# Fitting a nanobody to a UPF0033 domain

The nanobody covered a mostly helical surface on a UPF0033 domain-containing protein from the TACK group. A hydrophobic patch was bordered by acidic residues on one side and by lysines and an arginine on the other. All structures were modelled, and every effect on binding was predicted by an interface score rather than measured.

Target sequence: MRRNTRFIDLRGQKSPFALIRIAKEVKKAKPDEILEFLVDDPETVDEVSPWSERTGNKIISMKKEDSSWIIRIRRRS

Starting nanobody: QVQLVETGGGLVQAGGSLRLSCATSGFIISLDINGWYRQAPGKERELVASIFATGRITYADSVKGRFTISRDNAKNTISLEMNSLKPDDTAVYYCNIFSFDSDPTPNWGQGTQVTVSS

A model of the two together, with the target as the first chain:
């Protein structure tokens, strides 16, 4: 593994709890740390971009794989 | 300091209506996730309805079409209009705010009892 990125599996967590968990984990992270989230709740996927813009945490990538999304987020500086 | 105060609960016959209100202070509710939850005796607290900062609303399947959540940002209030009430809606209802500013920790009021008689 070239980069030690923390991975958090949030499958089965529904709105609003999945986004709340993302916010909590990103808040605990070090500035500029990249976290990876696995999410299967479509409402959460729709809401992560507005959350990213409001809080300053950056979405690095968002990839859909089957019924899930892999979301990589960099904690703001 | 922050406060959440629920009002509007009471005893109502099945088929009736109630409107719950949550007075908030110390929050900018338009920036947070606002919600109503309920807990019946011996059961876990469950989501009834929530509003994201974007205005997106989520309802529990059991209340869709009967309940309406709203917020009034100018008055710092969160409301739950409950129609076509059933005995299974009997519970203590709690309003809730998840703030993103410092620590997205849930903030709960003391709750208001709703009792629906057959």
């Amino acid at each position: 593994m070239r980069r030690n990125t923390r991975f958090i599996d949030l499958r089965g967590q529904k709105s609003p709890f999945a986004l709340i968990r993302i916010a909590k984990e990103v808040k605990k992270a070090k500035p500029d740390e990249i976290l990876e989230f696995l999410v299967d709740d479509p409402e959460t996927v729709d809401e992560v971009s507005p959350w990213s813009e409001r809080t300053g945490n950056k979405i690095i990538s968002m990839k859909k794989e089957d019924s899930s999304w892999i979301i990589r987020i960099r904690r703001r500086s | 300091q922050v406060q959440l105060v629920e009002t509007g609960g009471g005893l109502v016959q099945a088929g009736g209506s109630l409107r719950l209100s949550c007075a908030t202070s110390g929050f900018i509710i338009s920036l947070d996730i606002n919600g109503w939850y309920r807990q019946a005796p011996g059961k876990e607290r469950e989501l009834v309805a929530s509003i994201f900062a974007t205005g997106r609303i989520t309802y529990a399947d059991s209340v869709k079409g009967r309940f309406t959540i709203s917020r009034d940002n100018a008055k710092n209030t969160i409301s739950l209009e409950m129609n076509s009430l059933k005995p299974d809606d009997t519970a203590v209802y709690y309003c809730n705010i998840f703030s993103f500013d410092s620590d997205p920790t849930p903030n709960w009021g003391q709750g208001t009892q709703v009792t629906v008689s057959s």

Numbering runs sequentially along each chain, without an antibody scheme. At the start, the binder's CDR1 loop touched target Pro16, Ile20 and Arg54, CDR2 met the acidic Glu43, Asp46 and Glu47, and CDR3 lay against Ala23, Lys27 and Trp51. Each round mutated the best design so far and was compared with it.

## Round 1: Thr54Leu

Thr54Leu, in CDR2, ranked worse. The threonine had hydrogen-bonded to target Glu47 and rested against Pro50. Leucine is larger and lacks the hydroxyl, which may explain why the variant could not be placed reliably on the target.

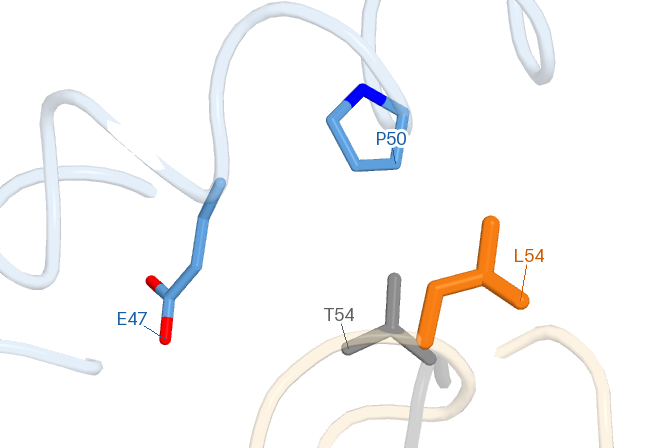
Thr54Leu, with the old side chain gray, the new one orange, and target Glu47 and Pro50 blue. Only one of the repeated predictions is pictured each time, with dashes for its possible hydrogen bonds; the text counts only contacts that most of the models share.

## Round 2: Ile33Leu and Phe52Asp

Combining Ile33Leu in CDR1 with Phe52Asp in CDR2 was inferior by the score. Ile33 had contacted target Pro16 and Ile20, while Phe52 covered Ser15, Pro16, Leu19 and Glu47. No convincing pose emerged. A carboxylate beside Glu47 was plausibly unfavorable, though neither mutation was tested alone.

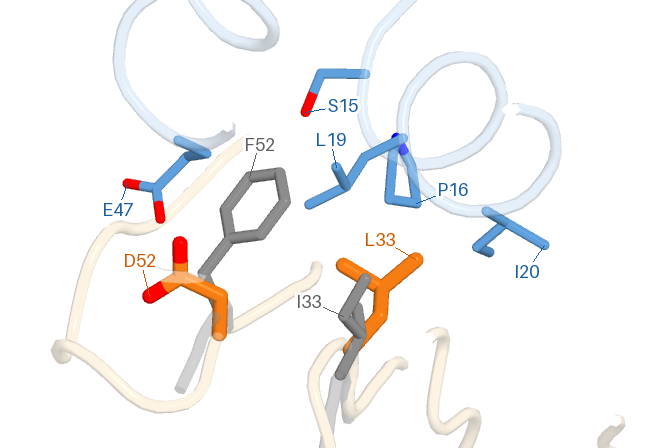
Phe52Asp and Ile33Leu laid onto the earlier pose, with target Ser15, Pro16, Leu19, Ile20 and Glu47.

## Round 3: Thr58Arg and Asp103Pro

With Thr58Arg in CDR2 and Asp103Pro in CDR3, the design ranked worse. Thr58 had hydrogen-bonded to target Glu43, whereas Asp103 had no lasting contact. The variant's placement was uncertain, and either arginine's bulk or proline's rigidity could have been responsible.

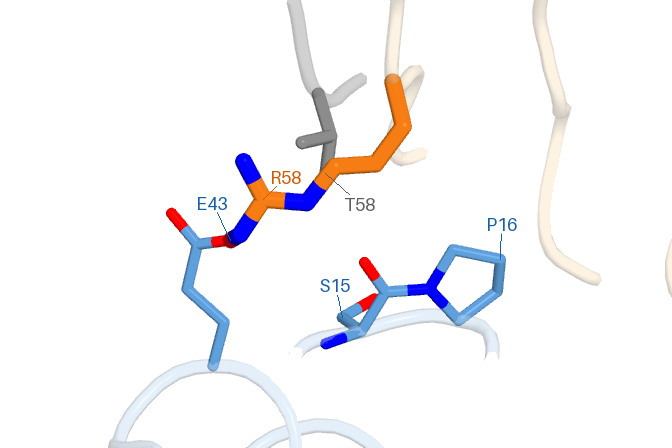
Thr58Arg with target Ser15, Pro16 and Glu43.

## Round 4: Thr54Arg and Phe100His

Thr54Arg together with CDR3's Phe100His ranked worse and gave no dependable complex. Phe100 had nestled against target Leu19, Ala23 and Trp51, a nonpolar site that may suit histidine less well. However, the hydroxyl that bonded to target Glu47 was removed at the same time.

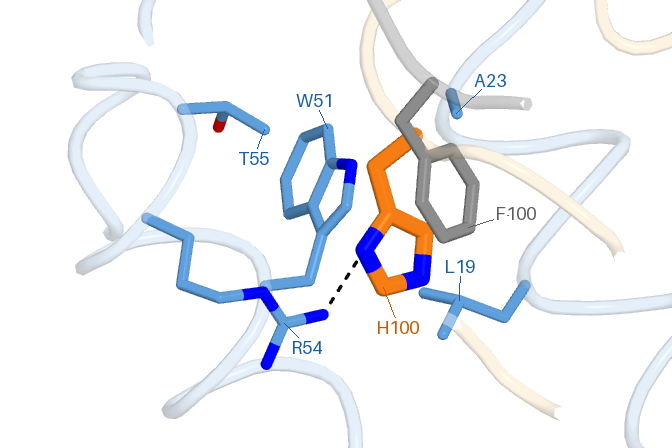
Phe100His with target Leu19, Ala23, Trp51, Arg54 and Thr55.

## Round 5: Thr54His

Thr54His proved inferior by the score, with an unresolved pose. Histidine can form hydrogen bonds, but its ring may not have fitted where threonine met target Glu47 and Pro50.

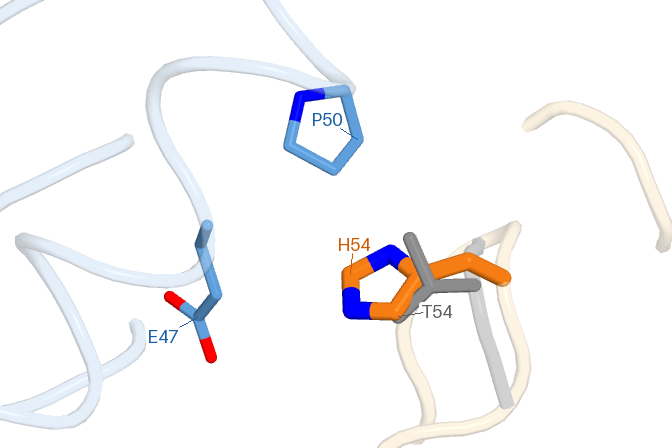
Thr54His beside target Glu47 and Pro50.

## Round 6: Thr54Arg

On its own, Thr54Arg ranked worse. Although arginine complements the charge of target Glu47, no trustworthy pose resulted. Three larger, chemically different replacements had now lost to threonine, suggesting a preference for its compact shape or its hydroxyl. The starting design remained the best so far.

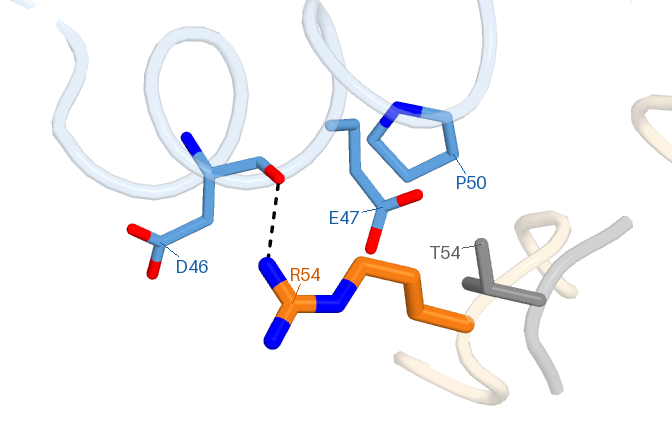
Thr54Arg near target Asp46, Glu47 and Pro50.

## Round 7: Pro106Asp

Pro106Asp, in CDR3, ranked better and was carried forward. Proline had made no consistent contact, whereas aspartate formed a salt bridge with target Lys24. Binder Pro104 stopped touching that lysine, but the new charge pair apparently outweighed the loss.

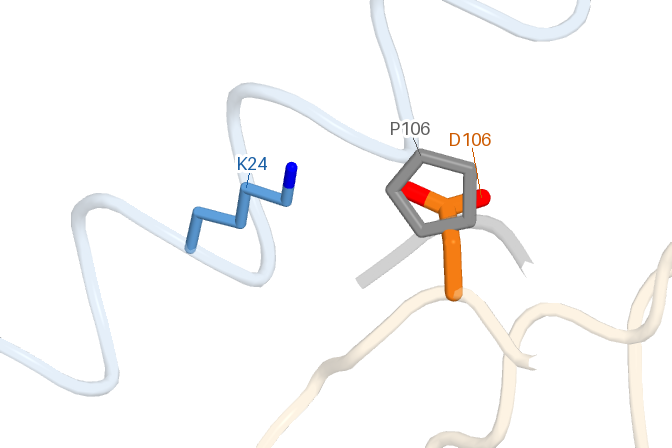
Pro106Asp with target Lys24.

## Round 8: Phe100Leu

Phe100Leu left the ranking essentially unchanged and was not kept. Leucine retained contact with target Trp51 but gave up Leu19 and Ala23. Hydrophobic contact with the tryptophan may therefore have been this position's main contribution.

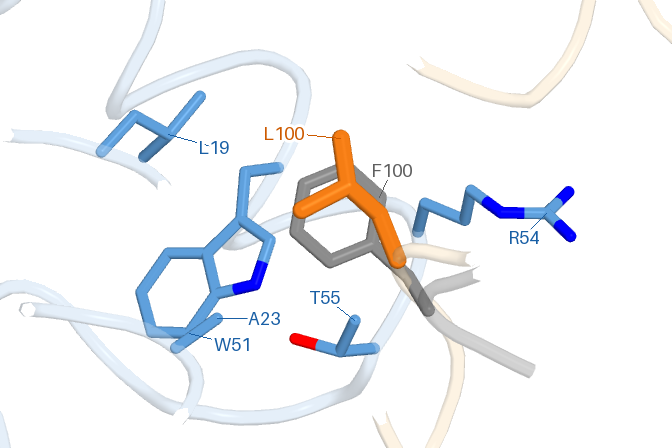
Phe100Leu with target Leu19, Ala23, Trp51, Arg54 and Thr55.

## Round 9: Phe52Leu and Thr105Gly

Phe52Leu with CDR3's Thr105Gly was superior by the score, and both were retained. Leu52 kept only target Glu47 among the ring's partners, while Gly105 grazed Lys27, where threonine had held no steady contact.

Elsewhere, binder Arg56 gained a salt bridge to target Glu43, and Phe100 reached Thr55. Binder Thr58 lost its hydrogen bond to Glu43, and Pro104 left Ala23 and Lys27. The loops seemed to have resettled, but neither mutation could be credited alone.

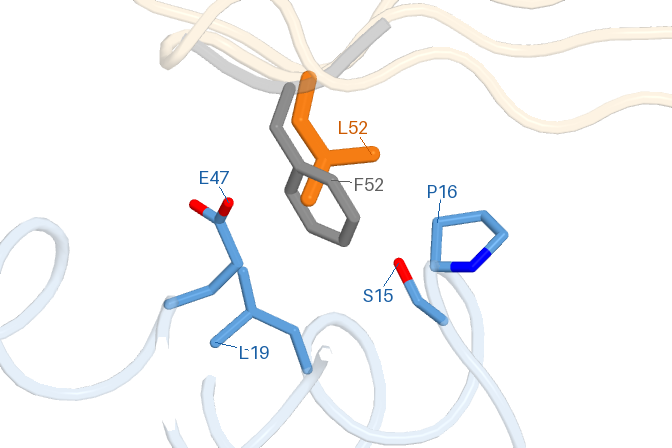
Phe52Leu with target Ser15, Pro16, Leu19 and Glu47.

## Round 10: Asp106Arg

The charge reversal Asp106Arg ranked far worse. The salt bridge to target Lys24 disappeared, and arginine only brushed Phe17 and Lys24. Together with round 7, this suggested that the lysine favored a negative neighbor and repelled a positive one.

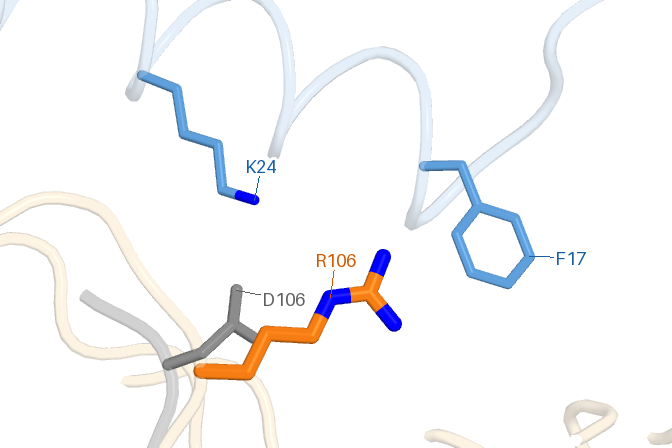
Asp106Arg near target Phe17 and Lys24.

## Round 11: Leu52Ile and Thr58His

Leu52Ile plus Thr58His ranked worse. Isoleucine touched target Glu47 as leucine had. His58 leaned on target Ser15 and hydrogen-bonded to Ser15 and Glu43, which threonine had scarcely reached. Meanwhile, binder Arg56 lost its salt bridge to Asp46, possibly costing more than the new bonds supplied.

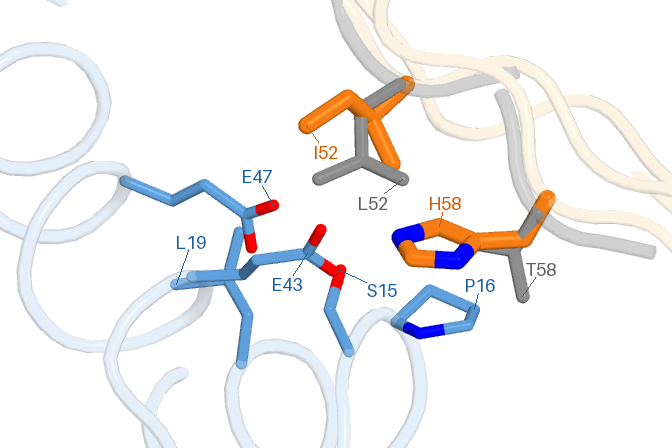
Leu52Ile and Thr58His with target Ser15, Pro16, Leu19, Glu43 and Glu47.

## Round 12: Phe100Ile and Ser102Phe

The CDR3 pair Phe100Ile and Ser102Phe was far inferior by the score. Phe100 had contacted target Ala23, Trp51, Arg54 and Thr55, and Ser102 had made a backbone hydrogen bond to Lys27. Branching near the backbone at 100 or bulk at 102 might have distorted the loop, but no reliable pose was available to show this.

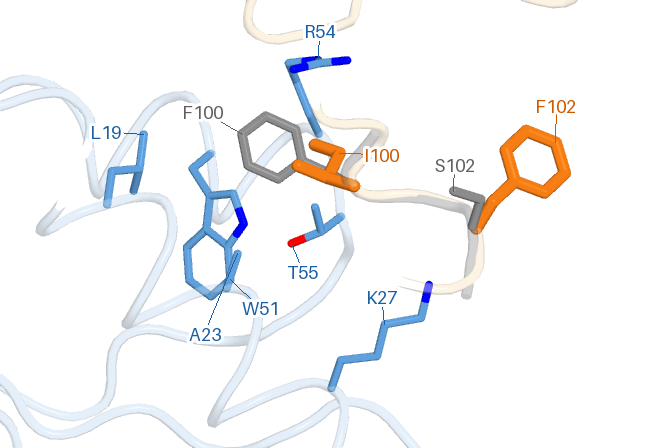
Phe100Ile and Ser102Phe with target Leu19, Ala23, Lys27, Trp51, Arg54 and Thr55.

## Round 13: Ile57Ala

Ile57Ala, in CDR2, ranked better and joined the best design so far. Neither side chain steadily touched the target, but neighboring Thr58 now settled against target Ser15. The benefit was probably indirect, perhaps through a small shift of the loop.

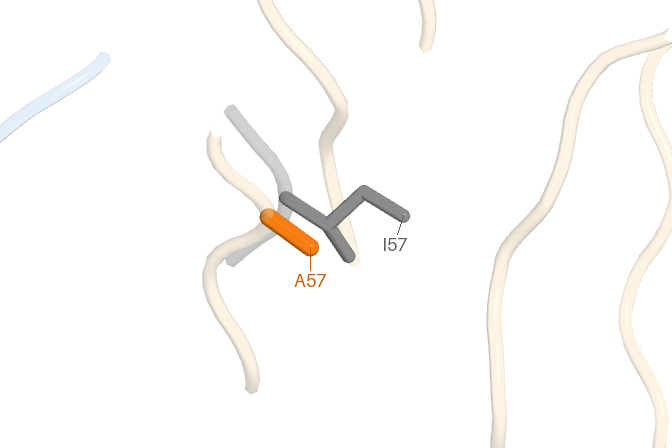
Ile57Ala, with no target residue close enough to draw.

## Round 14: Ser50Asp and Phe98Trp

Introducing Ser50Asp in CDR2 and Phe98Trp in CDR3 made the design rank far worse. Ser50 had sat against target Pro16, and Phe98 against Ile20, Ala23 and Lys24. The variant found no clear binding position. A buried charge or an oversized ring could each account for that.

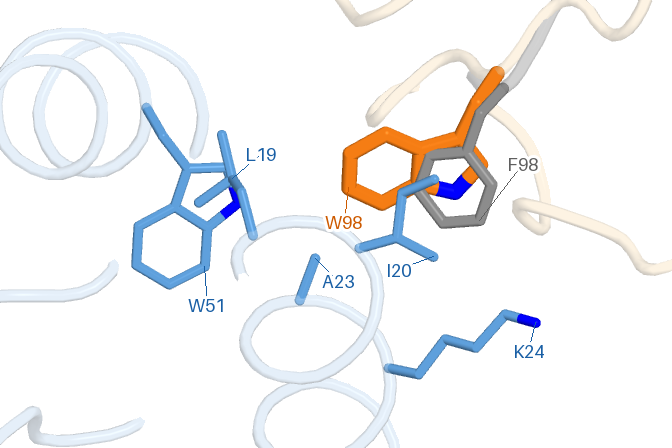
Phe98Trp with target Leu19, Ile20, Ala23, Lys24 and Trp51.

## Round 15: Asp32Asn

Asp32Asn, in CDR1, ranked far worse. Neither residue made a persistent target contact. Binder Phe100 lost a backbone hydrogen bond to target Lys27, while Pro104 gained contact with that lysine. These shifts did not readily explain so large a drop, although the missing charge may have mattered.

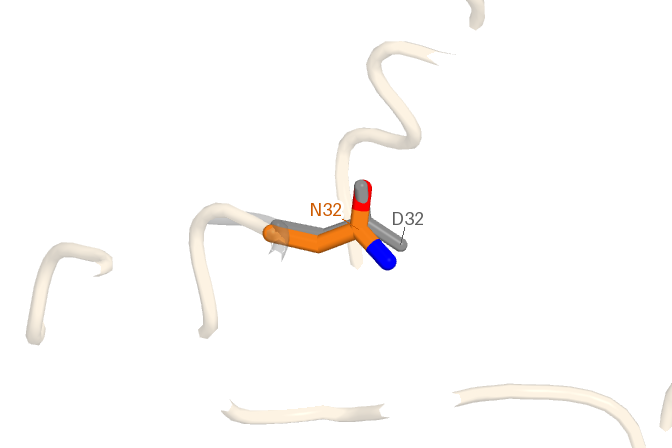
Asp32Asn, with no target residue near enough to show.

## Round 16: Leu52Met and Phe98Tyr

Leu52Met and Phe98Tyr together ranked better and were carried forward. Flexible methionine reached target Pro16 as well as Glu47, while tyrosine kept Ile20 and Lys24 but not Ala23. Binder Thr54 also gained packing against Glu47.

Three contacts were lost: binder Tyr37 with Phe17, the backbone bond from Phe100 to Lys27, and the salt bridge from Asp106 to Lys24. Improved packing may have compensated, but the two mutations' contributions could not be separated.

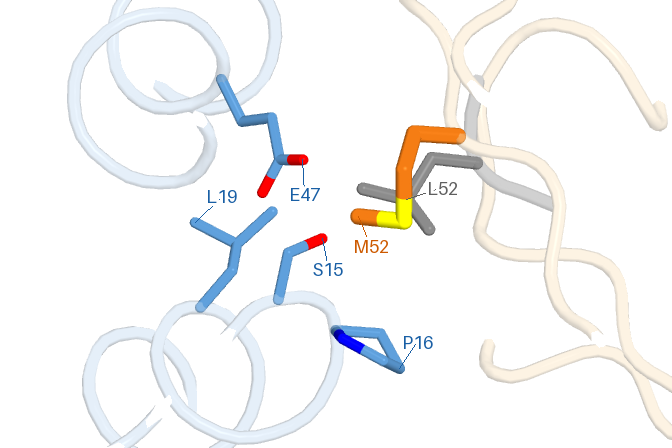
Leu52Met with target Ser15, Pro16, Leu19 and Glu47.

## Round 17: Arg56Asp and Asp101Tyr

Arg56Asp in CDR2 with Asp101Tyr in CDR3 was far inferior by the score. Position 56 lost its packing against target Glu43 and its salt bridge to Asp46. Position 101 traded a salt bridge with target Arg54 for a hydrogen bond to its backbone, and binder Asp32, by then also paired with Arg54, lost its bridge.

Binder Tyr37, Thr54 and Thr58 regained contacts with Phe17, Pro50 and Glu43, respectively, but these apparently could not replace the charge pairs.

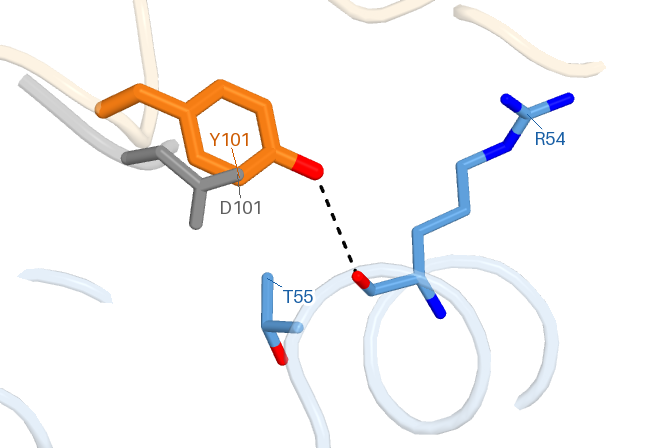
Asp101Tyr beside target Arg54 and Thr55.

## Round 18: Asp101Gln and Asp103Trp

Asp101Gln with Asp103Trp ranked far worse. Gln101 held no steady contact, and target Arg54 again lost its bridges to binder positions 32 and 101. Trp103 pressed against target Lys27, which aspartate had only skimmed, while binder Thr54 reached Pro50 and Arg56 paired with Glu47. Removing negative charge near the target's basic edge probably outweighed those gains.

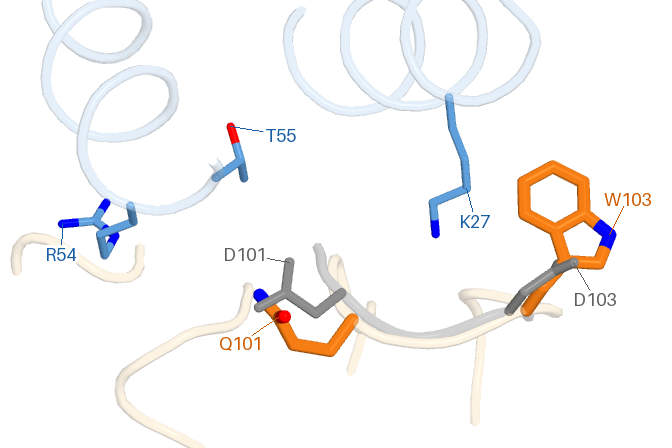
Asp101Gln and Asp103Trp with target Lys27, Arg54 and Thr55.

## The resulting design

The design from round 16 was best overall. Carrying Phe52Met, Ile57Ala, Phe98Tyr, Thr105Gly and Pro106Asp, it ranked far better than the start and had a confidently predicted interface.

Final nanobody: QVQLVETGGGLVQAGGSLRLSCATSGFIISLDINGWYRQAPGKERELVASIMATGRATYADSVKGRFTISRDNAKNTISLEMNSLKPDDTAVYYCNIYSFDSDPGDNWGQGTQVTVSS

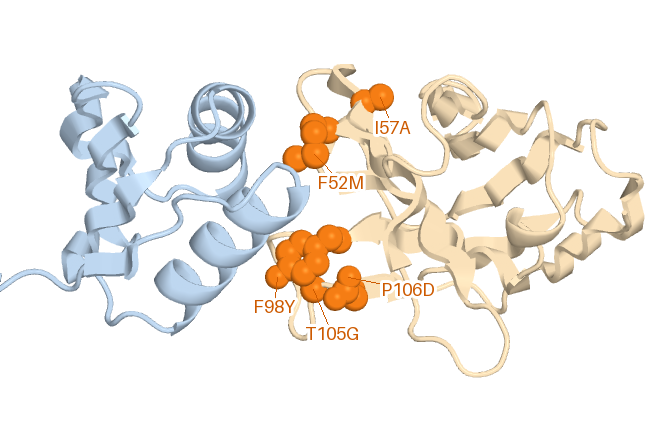
The final complex, with the target pale blue, the binder pale orange, and side chains differing from the start as orange spheres.

## What this target wants from a binder

The predictions favored a hydrophobic center with matched charges around it. Binder Ile33, Leu47, Ser50 and Met52 surrounded target Pro16, Tyr98 covered Ile20 and Lys24, and Phe100 met Leu19, Ala23, Trp51 and Thr55. Leucine served about equally well at 100.

At the acidic edge, they favored a positive binder Arg56 facing Asp46, compact threonines at 54 and 58, and a small alanine at 57. At the basic edge, they favored binder Asp32 and Asp101 facing Arg54, with Ser102 making a backbone bond to Lys27. Aspartate was also preferred at 106, although its bridge to Lys24 did not persist.

The clearest changes to avoid were larger residues at binder position 54, a positive charge at 106 and neutralizing Asp32. Adding acids at 50, 52 or 56, or removing the one at 101, also ranked worse, though these were tested only alongside other mutations. Extra contacts alone did not reliably improve predicted binding, especially when they came at the expense of the salt bridges to target Asp46 or Arg54.